# Minibinder edits against the serine-protein kinase RsbW

The target is the serine-protein kinase RsbW from the PVC group.

Target sequence: MTTWKEADSVRFRIPGESRFLFLVRTVVTALARAAQLAEDEVDKIEIAVDEACTNVLDHAYRKTHPKPPIDLEIRVSDSQFIVDVIDRGSPFDFKAYVPPRFPDHWMEGQTRGVGLYLIKQCMDEISYDALPDKANRLRLIKNLSSRKRPVEAGAPLGAR

Starting binder: MLEIELKPAKDGKHYYLIVGDYTFYLSDDELFSLSNNDNSPSAFSAIRKLLRGIEEVVKEVKE

Modelled complex:
């Protein structure tokens, strides 16, 4: 029986600067490929995580100098690929979020909310939680059940 | 659990890339060669160790 528990997780910390986001992309895409996600799903996860980290730097940490680190925790189970992006900045009112209305949004010169809209288009589930110690967690979930054959107990080797 | 951390060194010119039990000491140029497909020996060693660490996390789950 295969178990996807604590051994599936990667904890990742980088300094709060956009020039280090390439390393986040490298780690996340390597994990997604190891989880046997199709390349178009790997690309979506990469886009979503990159936007999430950019939102931390540009929004959550806008008034914080020097910017704190960004923490990620990536977990893979038989059913889900989960990325938690953790910041210690200003919280976002996720429940009050209103999706942008194109093209009116563009015509008014507004860029606010476009990043979160893009993340929602890339992932299967998104949640945002306030954590203890003034931390915030944006949780991004991609379902692995979109693969052709889910893994079951006793299944032949090579099942997903 | 694989732990990965990037830490700037005190001199502002080097970085520690920590991958599990391994630590790589990289210059600014070496670190950013990872993103530019230029492969110094130190950068190549760091990326290889990173990828192997990720593979071991996935393999341990399958065991």
């Amino acid at each position: 029986m295969t178990t996807w528990k604590e051994a599936d997780s990667v904890r990742f910390r980088i300094p709060g600067e956009s020039r280090f986001l390439f390393l986040v992309r490298t780690v996340v895409t390597a994990l997604a490929r190891a989880a046997q996600l199709a390349e178009d799903e790997v690309d979506k996860i990469e886009i979503a995580v990159d936007e999430a980290c950019t939102n931390v730097l540009d929004h959550a940490y806008r008034k914080t100098h020097p910017k704190p680190p960004i923490d990620l925790e990536i977990r893979v189970s038989d059913s889900q690929f989960i990325v938690d992006v953790i910041d210690r900045g200003s919280p976002f009112d996720f429940k009050a979020y209103v999706p942008p209305r194109f093209p009116d949004h563009w015509m008014e010169g507004q860029t606010r909310g476009v990043g979160l809209y893009l993340i929602k288009q890339c992932m299967d589930e998104i949640s945002y939680d306030a954590l203890p110690d003034k931390a915030n967690r944006l949780r991004l979930i991609k379902n692995l059940s979109s693969r052709k054959r889910p893994v079951e107990a006793g299944a032949p080797l090579g099942a997903r | 659990m694989l732990e990965i951390e990037l830490k700037p060194a005190k001199d502002g010119k080097h970085y520690y890339l920590i991958v599990g039990d391994y630590t790589f000491y990289l210059s600014d140029d070496e670190l950013f060669s990872l993103s530019n497909n230029d492969n110094s020996p130190s950068a190549f060693s760091a990326i290889r160790k990173l990828l192997r660490g990720i593979e071991e996390v996935v393999k341990e789950v399958k065991e």

All structures and binding effects here are model predictions, and experiments might show something different.

## L31E/F32N

L31E/F32N reduced predicted binding, and the starting design remained the parent. In the binder's first helix, L31 had rested against target F20 and F22, while F32 grazed target R19. The mutant could not be placed reliably. Two polar side chains probably suited this aromatic patch poorly, though their effects were not separated.

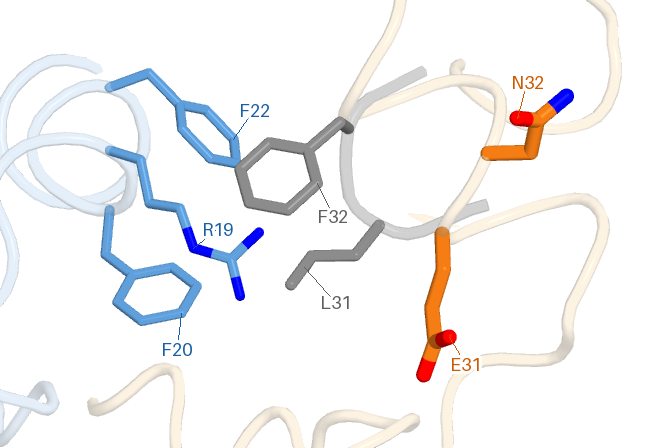
L31E/F32N laid onto the parent's pose near target R19, F20 and F22, with old side chains in gray, new ones in orange and target residues in blue. The close-ups each come from a single predicted structure, whose polar contacts are dashed; the text goes by what most predictions agree on, which may be fewer bonds.

## E3I/I4L

E3I/I4L scored far below the parent. On the binder's first strand, E3 had formed a salt bridge with target R11. Binder I4 had contacted target V10, F12 and V27 and made backbone hydrogen bonds with R11 and R13. The mutant's pose was uncertain. Losing the charge pair or the strand-favoring branched shape of isoleucine could have been responsible.

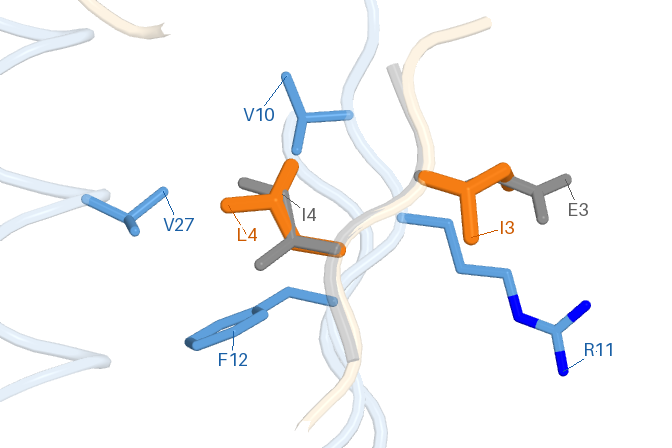
E3I/I4L beside target V10, R11, F12 and V27.

## V57F

V57F improved predicted binding and became the parent. In the binder's second helix, valine had reached only target D8, whereas phenylalanine also met target S9, V10 and L31. The larger ring apparently covered hydrophobic surface beyond valine's reach, outweighing a lost contact between binder M1 and target S9.

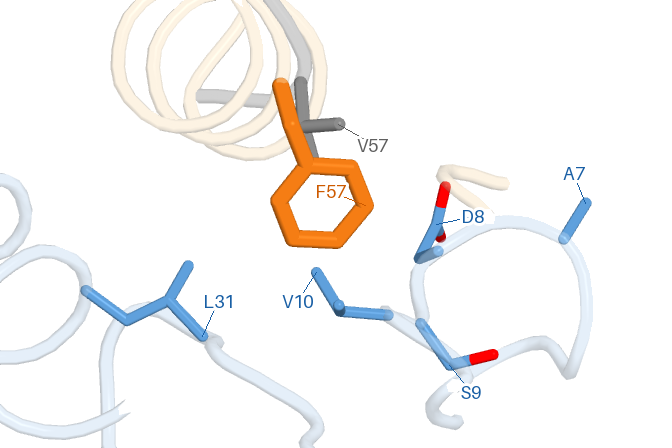
V57F among target A7, D8, S9, V10 and L31.

## I54L

With I54L, predicted binding was essentially unchanged, so the parent was kept. This second-helix residue retained target V27 and L31 and exchanged A30 for V10, while binder V61 lost touch with target W4. The two hydrophobic isomers seemed to fill the site about equally well.

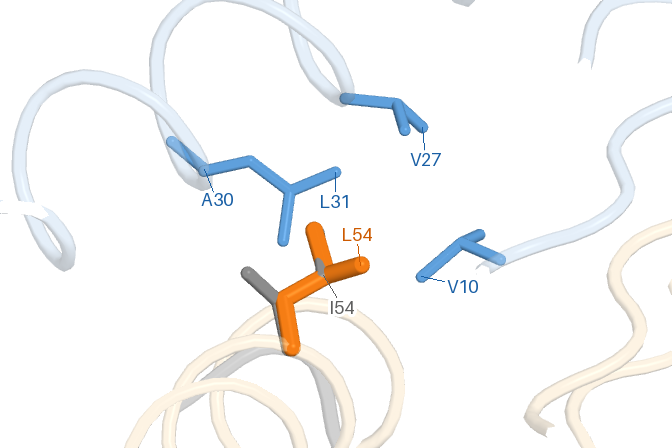
I54L with target V10, V27, A30 and L31.

## I4V/Y15K

I4V/Y15K greatly reduced predicted binding, leaving no dependable pose. Valine shortened the binder side chain that had sat against target V10, F12 and V27. On the binder's second strand, Y15 had hydrogen-bonded to target R19 and leaned on F20, and lysine may have brought a repelling charge near that arginine. Either edit could explain the drop.

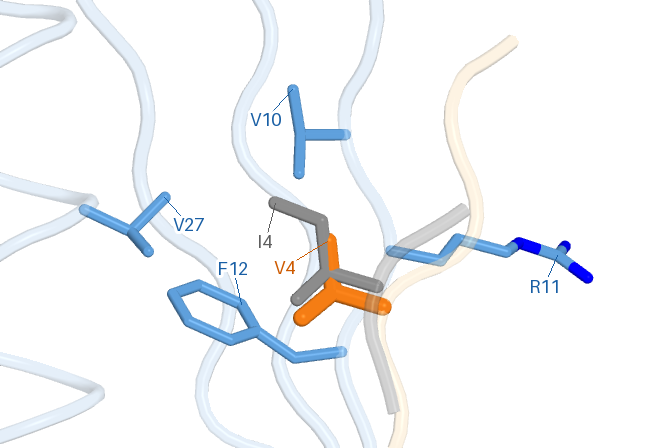
The I4V edit near target V10, R11, F12 and V27.

## L2D

L2D scored far below the parent. Binder L2, on the first strand, had lain against target V10 while its backbone hydrogen-bonded to S9 and R11. The model could not settle on a complex with aspartate, which is short, charged and a poor strand former.

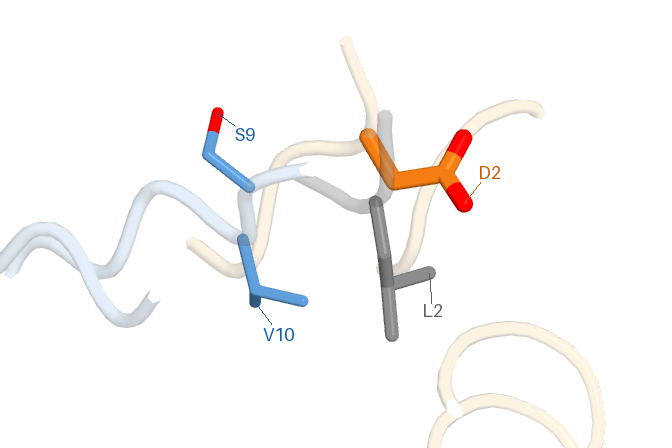
L2D next to target S9 and V10.

## L2Q

Predicted binding fell sharply with L2Q, and the binder's placement was unclear. Glutamine is uncharged and could in principle make the same backbone bonds to target S9 and R11. This suggested that leucine's hydrophobic contact with target V10 mattered in itself.

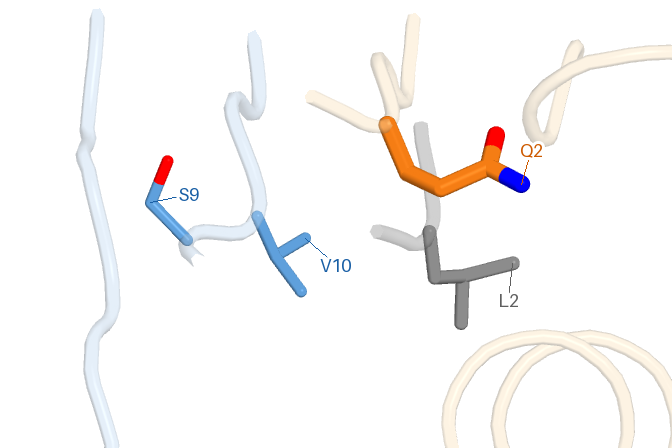
L2Q alongside target S9 and V10.

## L2I/E5Q

L2I/E5Q also scored far below the parent, with no trustworthy pose. Isoleucine kept binder position 2 hydrophobic but altered the shape facing target V10. Glutamine removed the charge of binder E5, which had lain along target R13. Leucine's exact shape may have mattered, but so may that charge.

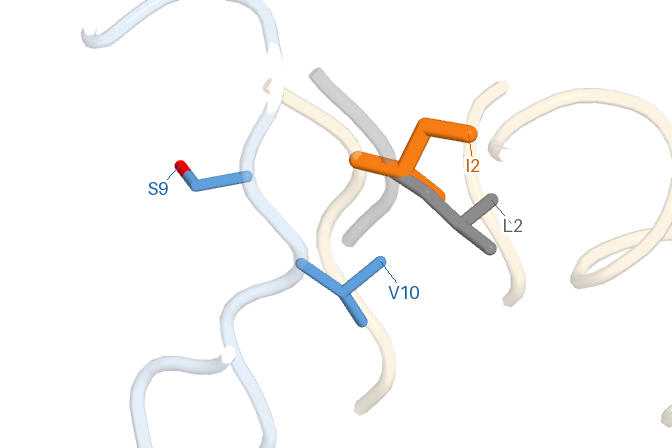
The L2I edit beside target S9 and V10.

## L2P

L2P reduced predicted binding by a large margin, and no reliable complex emerged. Proline lacks a backbone NH and restricts the chain, so it probably disrupted the binder's pairing with target S9 and R11, besides removing the leucine next to V10.

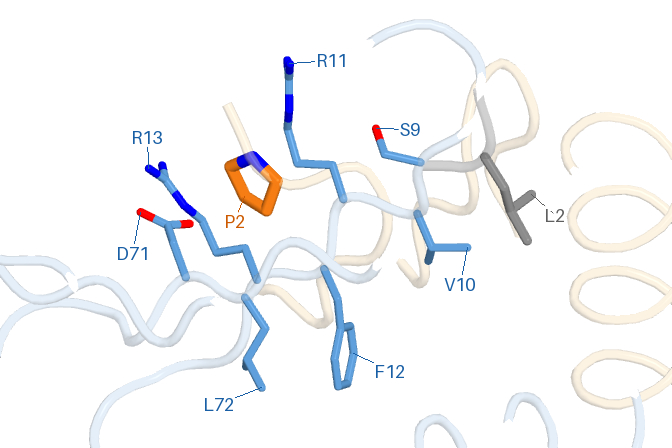
L2P laid onto the parent's pose near target S9 to R13, D71 and L72.

## S35K

S35K scored below the parent. Serine, in the binder's first helix, had touched target F22, but lysine lay against the positively charged target R19. Binder D28 lost its salt bridge to R19, and binder L6 and L31 lost target L23 and F20, respectively. New contacts from binder Y15 to target P15 and E17, and from binder I47 to target F22, did not compensate. Charge repulsion likely unsettled the patch.

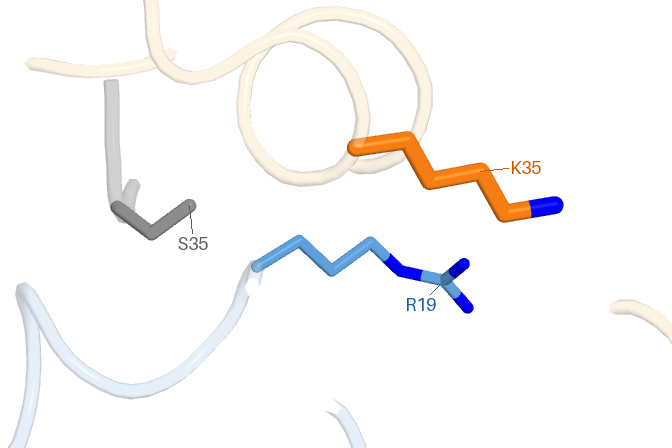
S35K near target R19, with the parent laid onto the new pose.

## L6F/V58G

For L6F/V58G, predicted binding was much reduced and the pose unresolved. Binder L6 had fitted against target P15, F20 and L23, with a backbone bond to R13, and binder V58 had touched target A34. Phenylalanine may have crowded the first site, while glycine removed a side chain and could have loosened the second helix.

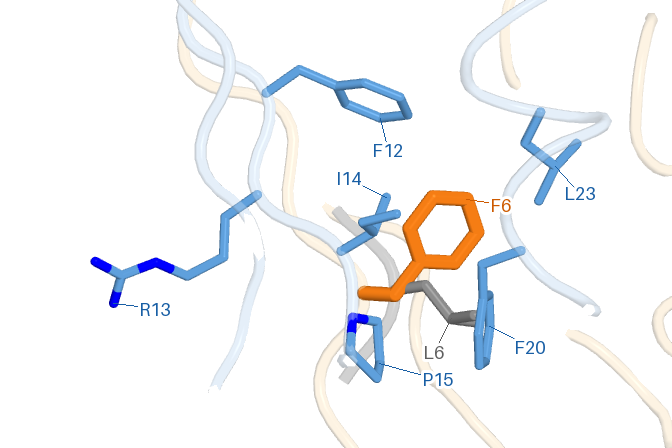
The L6F edit among target F12, R13, I14, P15, F20 and L23.

## I54Q/F57H

I54Q/F57H scored far below the parent. Neither new residue held a consistent contact, whereas the old pair had covered target D8, S9, V10, V27, A30 and L31. The binder shifted, and its L50, V58 and V61 lost their partners, although its M1 and P8 picked up target S9 and P15. The more polar face apparently could not anchor the second helix.

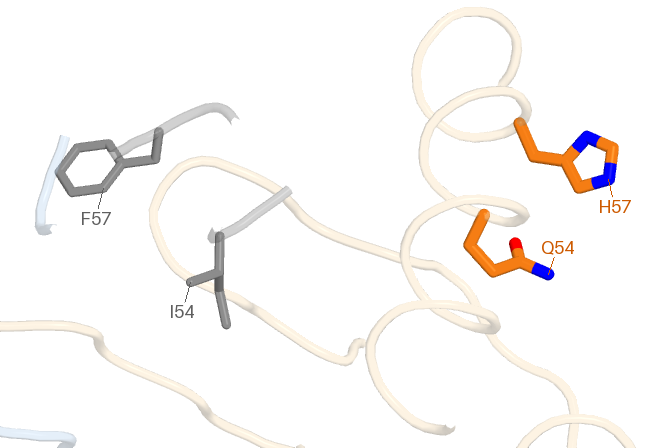
I54Q/F57H with the parent laid onto the new pose and no target residue close enough to draw.

## M1F/L2D

M1F/L2D strongly reduced predicted binding and gave no credible pose. Binder M1 had contacted target A7 and R11, with a backbone bond to A7. Since L2D alone had already caused a large drop, the only lesson about phenylalanine was that it did not offset the loss of the leucine facing target V10.

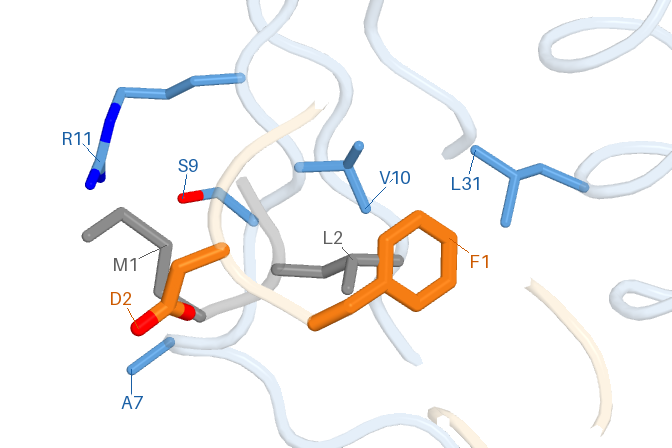
M1F/L2D near target A7, S9, V10, R11 and L31.

## L31P

L31P scored far below the parent, and its placement was uncertain. Proline removed the binder leucine that met target F20 and F22 and probably distorted the first helix too. As with L31E/F32N, the result was consistent with a need for leucine's hydrophobic bulk here.

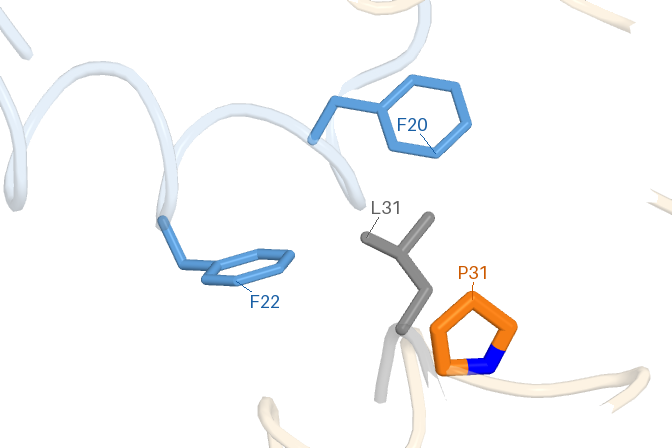
L31P facing target F20 and F22.

## L2R

Predicted binding dropped steeply with L2R, again without a dependable pose. Arginine put a long, charged side chain where binder L2 had met target V10. Acidic, neutral polar and basic replacements had now all scored far lower, pointing to the loss of leucine more than to any particular charge.

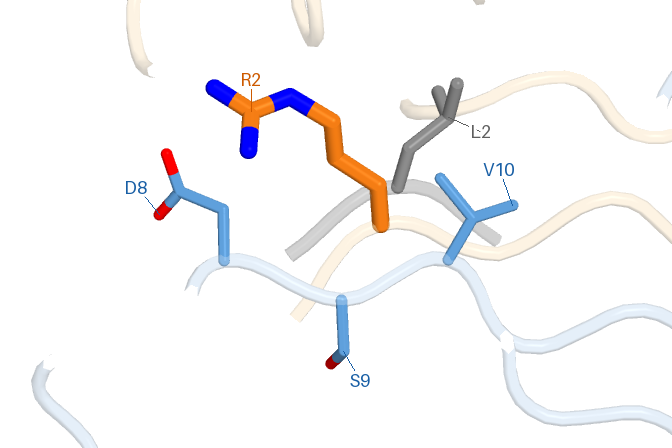
L2R beside target D8, S9 and V10.

## I47M/K62L

I47M/K62L greatly improved predicted binding and became the parent. In the binder's second helix, methionine settled against target T26, which isoleucine had only brushed. Binder K62 had sat near the like-charged target R147, whereas leucine contacted target A35, V76 and S77. Binder V58 gained target A35, while binder V61 lost target W4. Relieved repulsion and added hydrophobic contact were both plausible causes, and neither edit was tried alone.

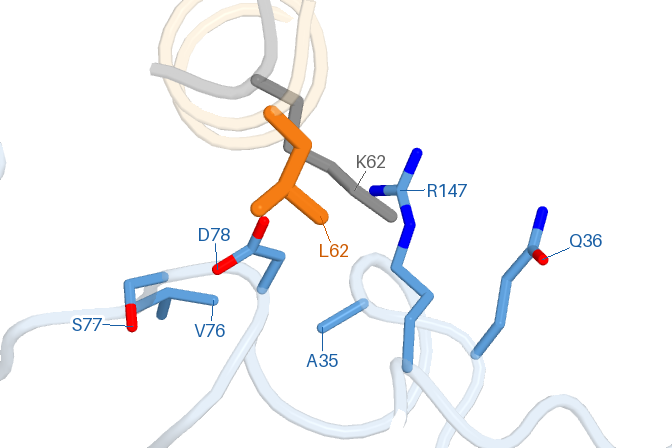
The K62L edit among target A35, Q36, V76, S77, D78 and R147.

## I54L in the M47/L62 parent

I54L scored about level with the new parent and was not carried forward. Leucine again traded target A30 for V10 while keeping target V27 and L31, and binder V58 also reached target L31. The site seemed to accept either aliphatic shape.

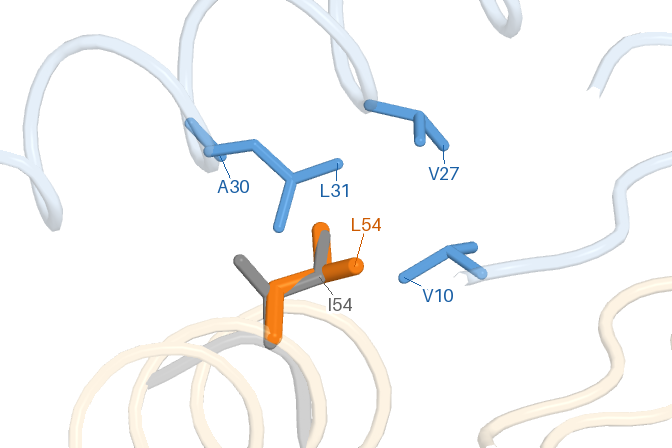
I54L with target V10, V27, A30 and L31, with the parent laid onto the new pose.

## S35E

S35E left predicted binding about the same and was not kept. Glutamate touched target F22 as serine had, and formed no salt bridge with R19. Its tolerance suggested that lysine's positive charge, more than its size, had been the difficulty at binder position 35.

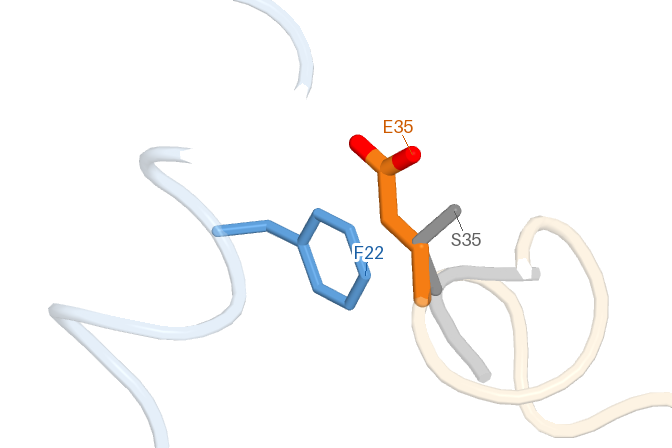
S35E against target F22.

## M1G

M1G scored above the parent and was kept. Binder M1 had contacted target R11 and made a backbone bond to A7, whereas glycine only skimmed target D8 and S9. Binder E3 regained the salt bridge with target R11 seen in the starting design, and binder V61 gained target V76. Removing methionine may have freed R11 to pair with E3.

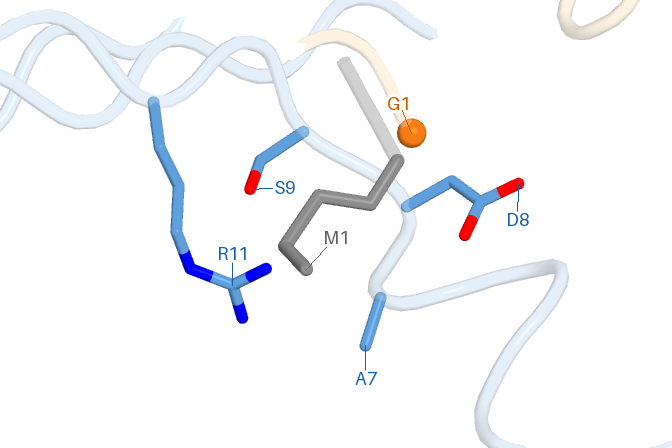
M1G near target A7, D8, S9 and R11.

## Final design

The best design carried M1G/I47M/V57F/K62L. It scored far above the start, and its interface was predicted with confidence.

Final binder: GLEIELKPAKDGKHYYLIVGDYTFYLSDDELFSLSNNDNSPSAFSAMRKLLRGIEEFVKEVLE

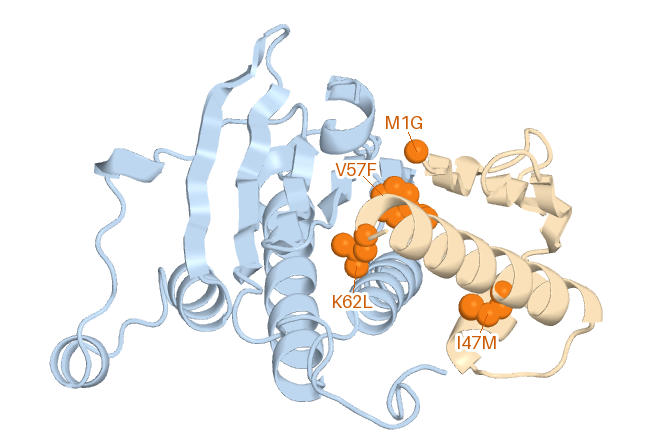
The final complex, with the target in pale blue, the binder in pale orange and side chains that differ from the start as orange spheres.

## What this target wants from a binder

The predictions favored a binder strand paired with target S9, R11 and R13, with L2, I4 and L6 supplying hydrophobic contacts. Every replacement of L2 scored far lower, whereas I4 and L6 were changed only alongside other edits. Glycine was preferred to methionine at binder position 1, possibly because it let E3 reach target R11.

Around target R19, F20 and F22, the favored binder offered Y15 for a hydrogen bond, D28 for a salt bridge, and hydrophobic L31 and F32. Position 35 accepted serine or glutamate.

The predictions also favored a broad hydrophobic face on the binder's second helix: isoleucine or leucine at 54 against target V27 and L31, phenylalanine at 57 reaching target V10, and the jointly introduced M47 and L62 near target T26 and V76, respectively. They disfavored polar replacements on that face, proline at binder positions 2 and 31, and positive charge beside target R19 and possibly R147.